Interviewer: The target is a GGDEF domain-containing protein from Aeromonas.

Target sequence: MLKHMVSELLRHCDSLCRLVRWGGEEFVLVCLHYDEGRAAALAERLRGALEGYRHWPLGLGITASFGVAERRKDSLEQALKRADEALYQAKQNGRNRVEVAPD

Starting minibinder: MLVFLKKKLGKFWKEIKNGKVVFVGVGFDFDNEEITLEEKEEAYEDNLFDLREMLEEGDLTPDERKAIEEYIKNVEKKLEEVKKRKAAN

All structures and binding effects here are predicted by computation, not measured.

What does the binder swap Y71→R do?

Designer: The modelled interface is about as good as before. In the binder's fourth helix, tyrosine only grazes target W22, while arginine hydrogen-bonds to its backbone. Binder I35 also loses contact with target M1. The starting design remains the reference, the best design so far.

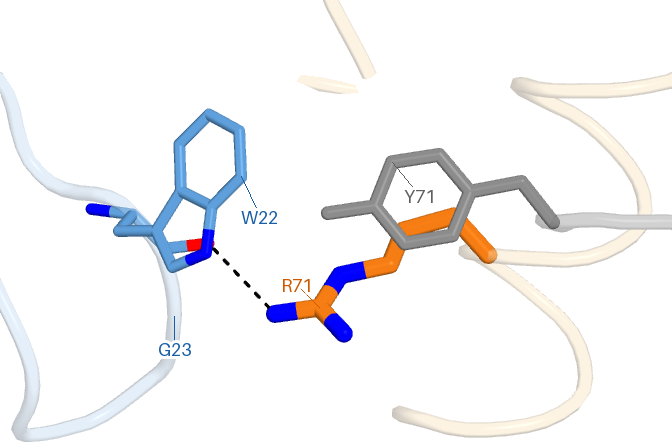
Y71→R beside target W22 and G23, with the old side chain gray, the new one orange and target residues blue. In every panel, a dashed line is a polar contact in that particular model; the text goes by what most predictions agree on, which may be fewer bonds.

Interviewer: What about V26→I with G27→S?

Designer: The computed effect is neutral, so neither stays. Both sit on the binder's strand and keep their backbone hydrogen bonds. Isoleucine meets target F27 and F66 as valine does, and serine adds contact with target L87 and K91.

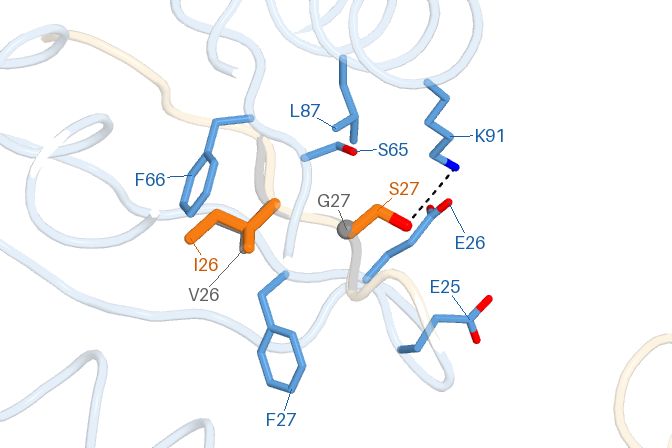
V26→I and G27→S with target F27, S65, F66, L87 and K91.

Interviewer: And F28→L with E39→F?

Designer: The modelled interface improves, making this variant the reference. On the strand, leucine gives up target L2, L9, L50 and A64, keeps M5 and F27, and gains a backbone hydrogen bond with E25. In the third helix, binder F39 reaches target M1 and E25 as well as L2. Removing a negative charge near target E25 may help, but neither swap is tested alone.

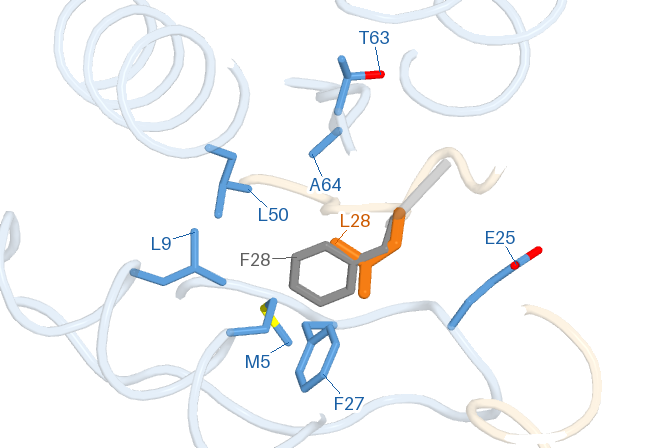
F28→L among target M5, L9, E25, F27, L50 and A64.

Interviewer: How does A43→S fare?

Designer: It is computed to be favorable and joins the reference. Alanine in the third helix simply rests against target G24. Serine adds a hydrogen bond to that residue's backbone, and its own backbone bonds to target R21. A small hydroxyl plausibly suits the exposed backbone of this loop. Elsewhere, binder D31 gains bonds to target G61, while binder D29 loses those to target T63 and A64.

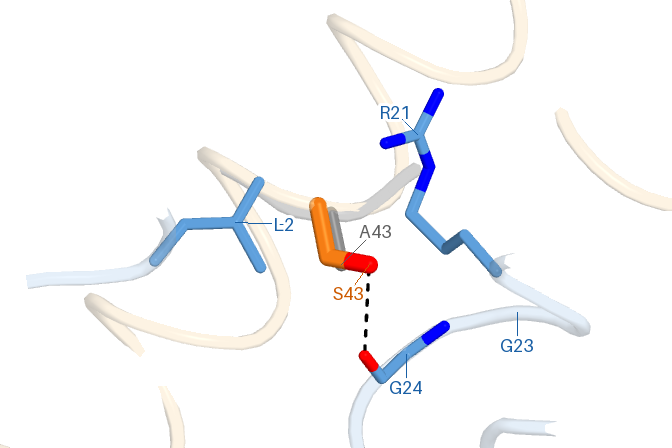
A43→S near target R21, G23 and G24.

Interviewer: What does V26→I do alone?

Designer: The modelled interaction hardly changes, and valine stays. Isoleucine's extra carbon finds no partner beyond target F27 and F66, and binder V24 loses contact with target L29.

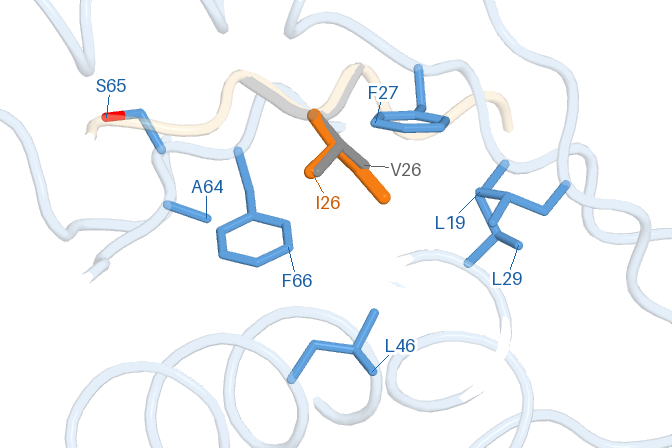
V26→I with target F27, L29 and F66.

Interviewer: And L5→Q?

Designer: The modelled interface deteriorates, so leucine stays. From the first helix, it lies against target V20, W22 and L80, whereas glutamine retains only V20. A polar amide probably suits this hydrophobic patch poorly. Binder F4 and K8 also lose their contact with target V20.

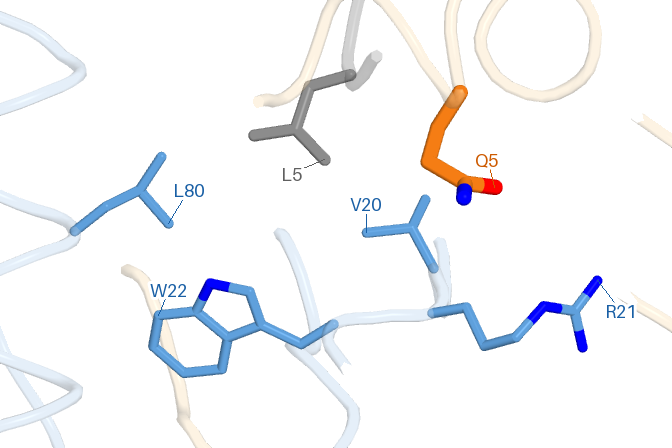
L5→Q beside target V20, W22 and L80.

Interviewer: What happens with L28→W and E42→D?

Designer: The modelled interaction gets weaker, and both are dropped. Tryptophan reaches target L9, L50 and A64, but loses F27 and the backbone bond with E25, bonding to target K91 instead. In the third helix, the shorter aspartate no longer reaches target L2. Either swap could be responsible.

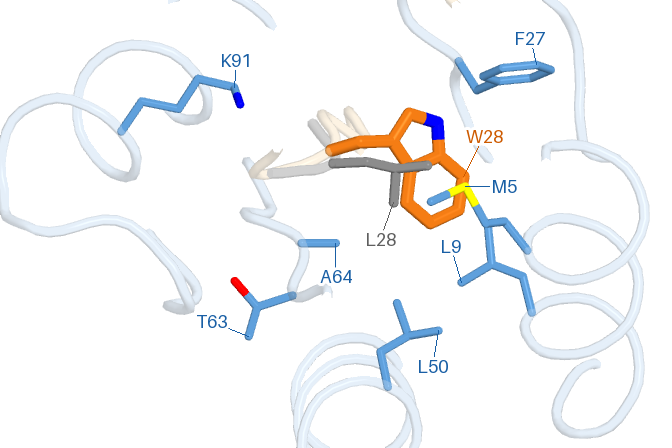
L28→W among target M5, L9, F27, L50, A64 and K91.

Interviewer: How about E15→M?

Designer: It makes little computed difference and is not kept. Both side chains lean on target L32 from the second helix, so the more hydrophobic one gains no new partner.

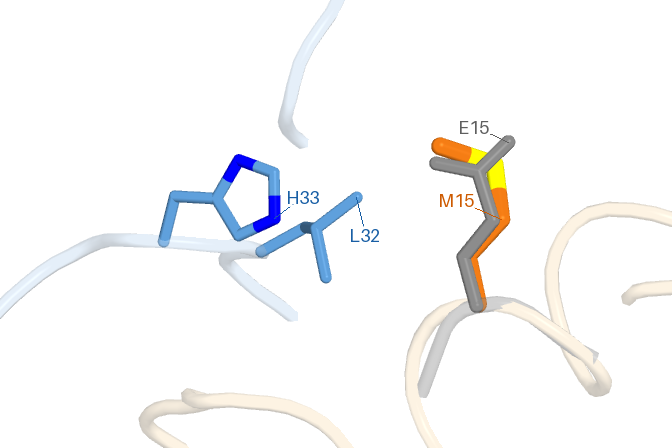
E15→M next to target L32 and H33.

Interviewer: And F12→W with Y44→L?

Designer: This variant is computed to be unfavorable, so the reference holds. In the second helix, tryptophan trades target V30 for C17, while leucine in the third keeps tyrosine's contacts with target G23 and G24. Backbone bonds from binder D31 to target G61 and from binder D46 to target R21 disappear. The larger ring may fit less well, but its effect is not isolated.

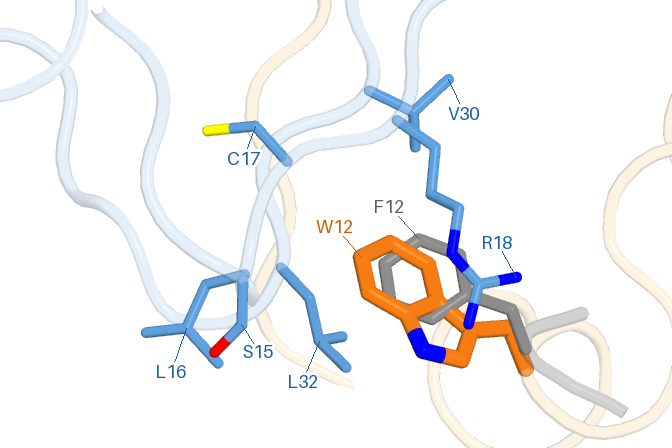
F12→W with target L16, C17, R18, V30 and L32.

Interviewer: What comes of K8→R with K17→E?

Designer: The modelled interface is essentially unchanged, and neither carries forward. Arginine in the first helix still touches target V20. Binder position 17, in the second helix, bonds to target R71 through its backbone, which may explain why reversing its charge is tolerated.

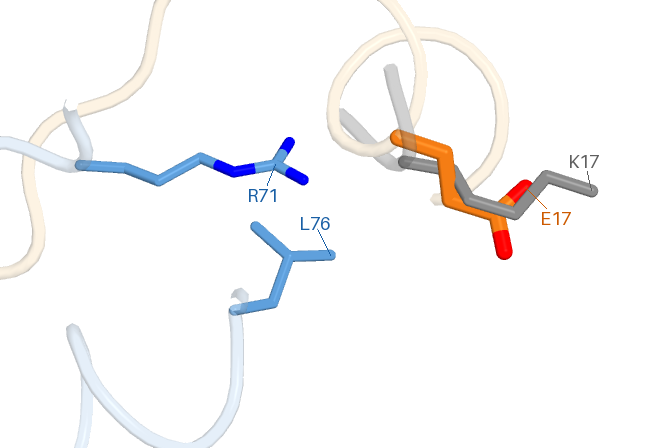
K17→E near target R71 and L76.

Interviewer: And V21→W?

Designer: The modelled interaction weakens, so valine remains. Tryptophan keeps the strand's backbone bond with target R71 and adds contacts with V30 and L76. However, binder D31 and D46 again lose backbone bonds to the target. Accommodating the ring may shift the binder at the expense of distant contacts.

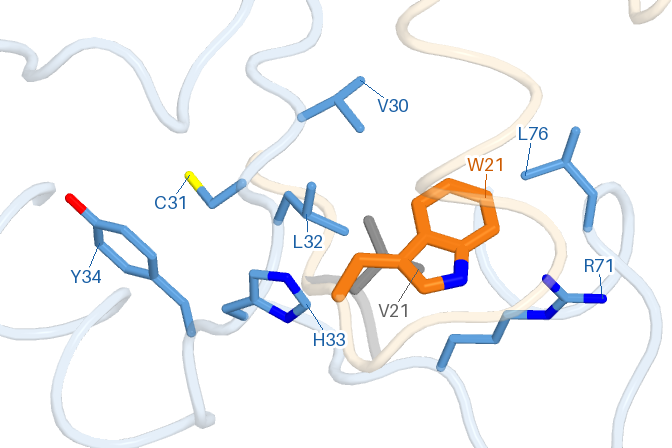
V21→W among target V30, R71 and L76.

Interviewer: What about F23→A with K40→Y?

Designer: The pair is computed to be unfavorable and is discarded. On the strand, binder F23 covers target V30, L76, A79 and L80, of which alanine reaches only L80. In the third helix, tyrosine forfeits lysine's salt bridge with target E25. Both the lost hydrophobic contact and the lost charge pairing are plausible costs.

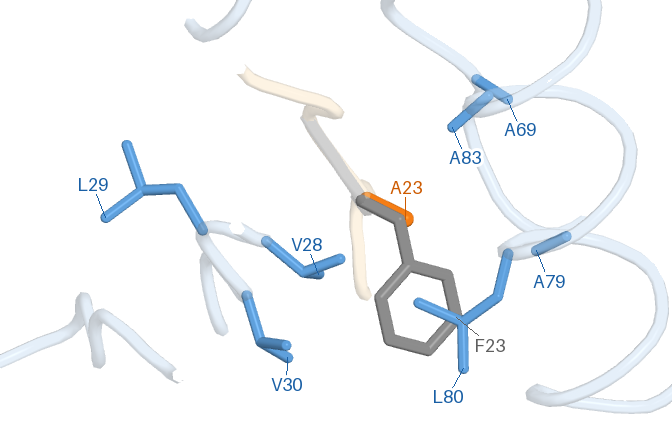
F23→A with target V30, A69, A79 and L80.

Interviewer: How do F12→D and V24→L fare together?

Designer: The modelled interface comes out about level, leaving the reference in place. Aspartate gives up target L16, V30 and L32 but forms a salt bridge with R18. On the strand, leucine loses target F66 and gains target A39 and A43. Gains and losses may cancel, or both swaps may matter little.

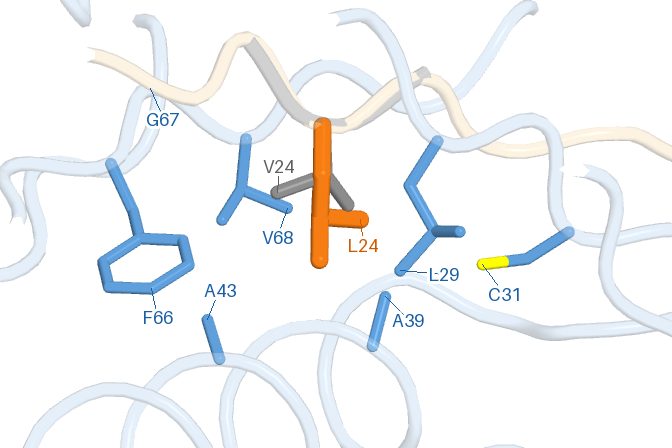
V24→L among target L29, A39, A43, F66 and V68.

Interviewer: And E15→S, D46→E and N47→L together?

Designer: The modelled interaction gets stronger, and all three enter the reference. In the third helix, the longer glutamate forms a salt bridge with target R21 that aspartate lacks. Serine still touches target L32, while leucine only skims target R21, W22 and G23. Binder S43 also gains a bond to the backbone of target G23. The salt bridge is an appealing explanation, though the swaps are not separated.

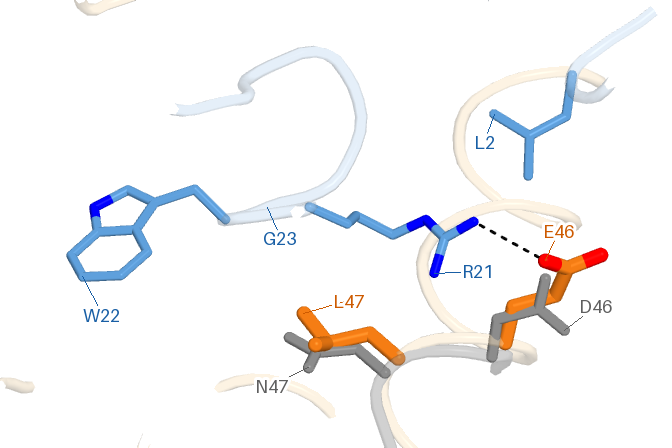
D46→E and N47→L near target L2, R21, W22 and G23.

Interviewer: What does L2→A with L28→K do?

Designer: The modelled interface deteriorates sharply, so both leucines stay. In the first helix, alanine loses target L76 and scarcely reaches E77. Lysine loses target F27 and the backbone bond with E25, as tryptophan does at this position, and places a charge beside hydrophobic target M5 and I62. That could be costly, but both swaps may contribute.

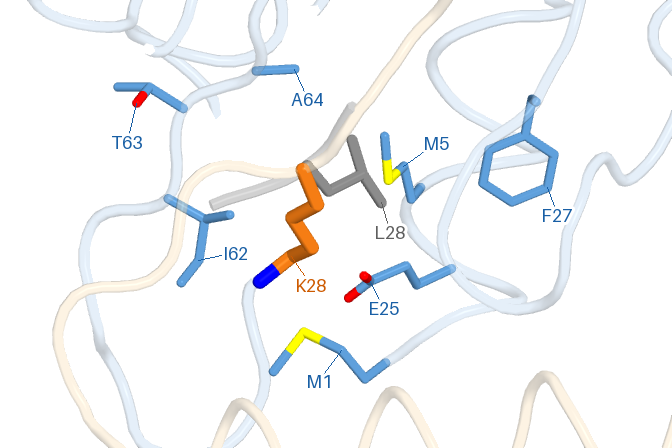
L28→K with target M5, E25, F27 and I62.

Interviewer: And F12→Y with L47→N?

Designer: The computed effect is unfavorable, and the reference stands. Tyrosine keeps target R18 and L32 but loses L16 and V30, perhaps because its hydroxyl suits that patch poorly. Asparagine, like leucine, makes only glancing contact with the target's R21 to G23 loop, yet binder S43 loses its bond to target G23. Neither swap can be singled out.

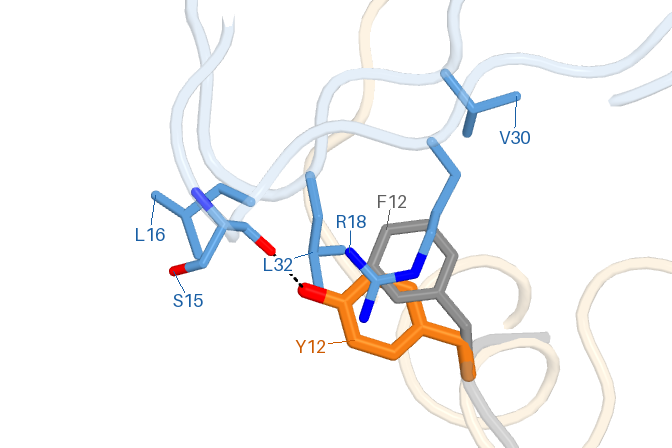
F12→Y beside target L16, R18, V30 and L32.

Interviewer: What about M1→S with V24→F?

Designer: The modelled interface improves, and this variant becomes the reference. Phenylalanine keeps the backbone bond and the contacts with target L29 and V68, gives up F66, and reaches target C31, A39, L42 and A43. It seems to fill a hydrophobic space between the target's sheet and helix. Binder position 1 only brushes target W22 either way, so the ring is the likelier contributor, though that is an inference.

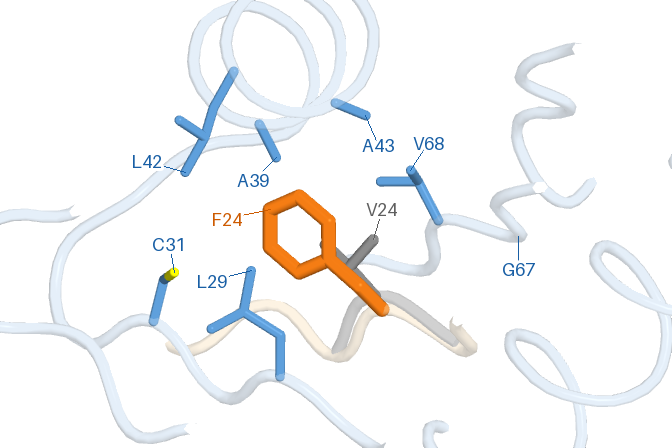
V24→F among target L29, C31, A39, L42, A43 and V68.

Interviewer: And D31→E with Y71→K?

Designer: The modelled interaction stays much the same, so neither is adopted. In the loop after the binder's strand, glutamate keeps the bonds to target G61 but loses L60. Lysine lacks the hydrogen bond that binder Y71 makes to the backbone of target W22 in this reference.

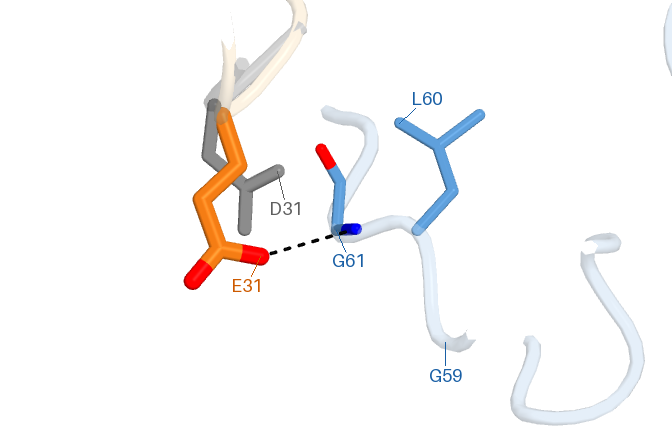
D31→E next to target L60 and G61.

Interviewer: Which design is best overall?

Designer: The one carrying M1→S, E15→S, V24→F, F28→L, E39→F, A43→S, D46→E and N47→L. Its modelled interface is far better than the starting design's and is predicted with confidence.

Final sequence: SLVFLKKKLGKFWKSIKNGKVVFFGVGLDFDNEEITLEFKEESYEELLFDLREMLEEGDLTPDERKAIEEYIKNVEKKLEEVKKRKAAN

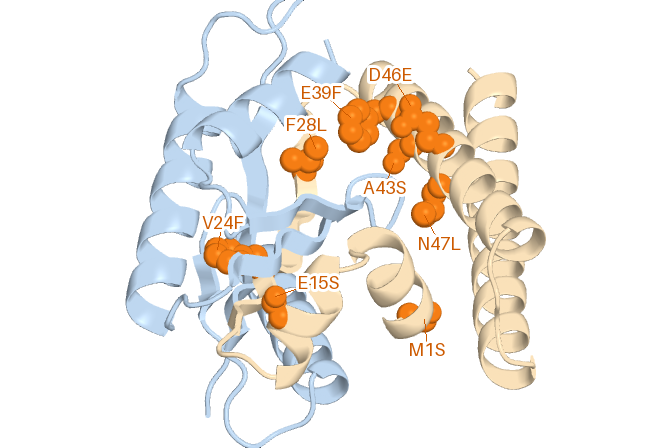
The final complex, with the target pale blue, the binder pale orange and side chains that differ from the start as orange spheres.

Interviewer: What does this target want from a binder?

Designer: The predictions favor a binder strand, roughly positions 21 to 29, that hydrogen-bonds through its backbone to target strands on both sides. Along it, they favor compact valine at 21, phenylalanines at 23 and 24 against hydrophobic patches, and leucine at 28. Valine or isoleucine serves at 26.

In the binder's helices, they favor hydrophobic L5 against target V20 and W22, F12 against target L16 and V30, and F39 near target L2 and F27. Around target R21 to E25, polar partners are favored: binder S43 for the loop backbone, binder E46 for target R21, and binder K40 for target E25.

The clearest things to avoid in the binder are glutamine at 5 and tryptophan at 21, each computed to be unfavorable alone. Variants with tryptophan or lysine at 28, larger rings at 12, or alanine at 2 or 23 also fare worse, though that evidence, like the support for most retained swaps, comes from combined changes. Overall, the predictions favor added bulk where it fits without disturbing the backbone hydrogen bonds.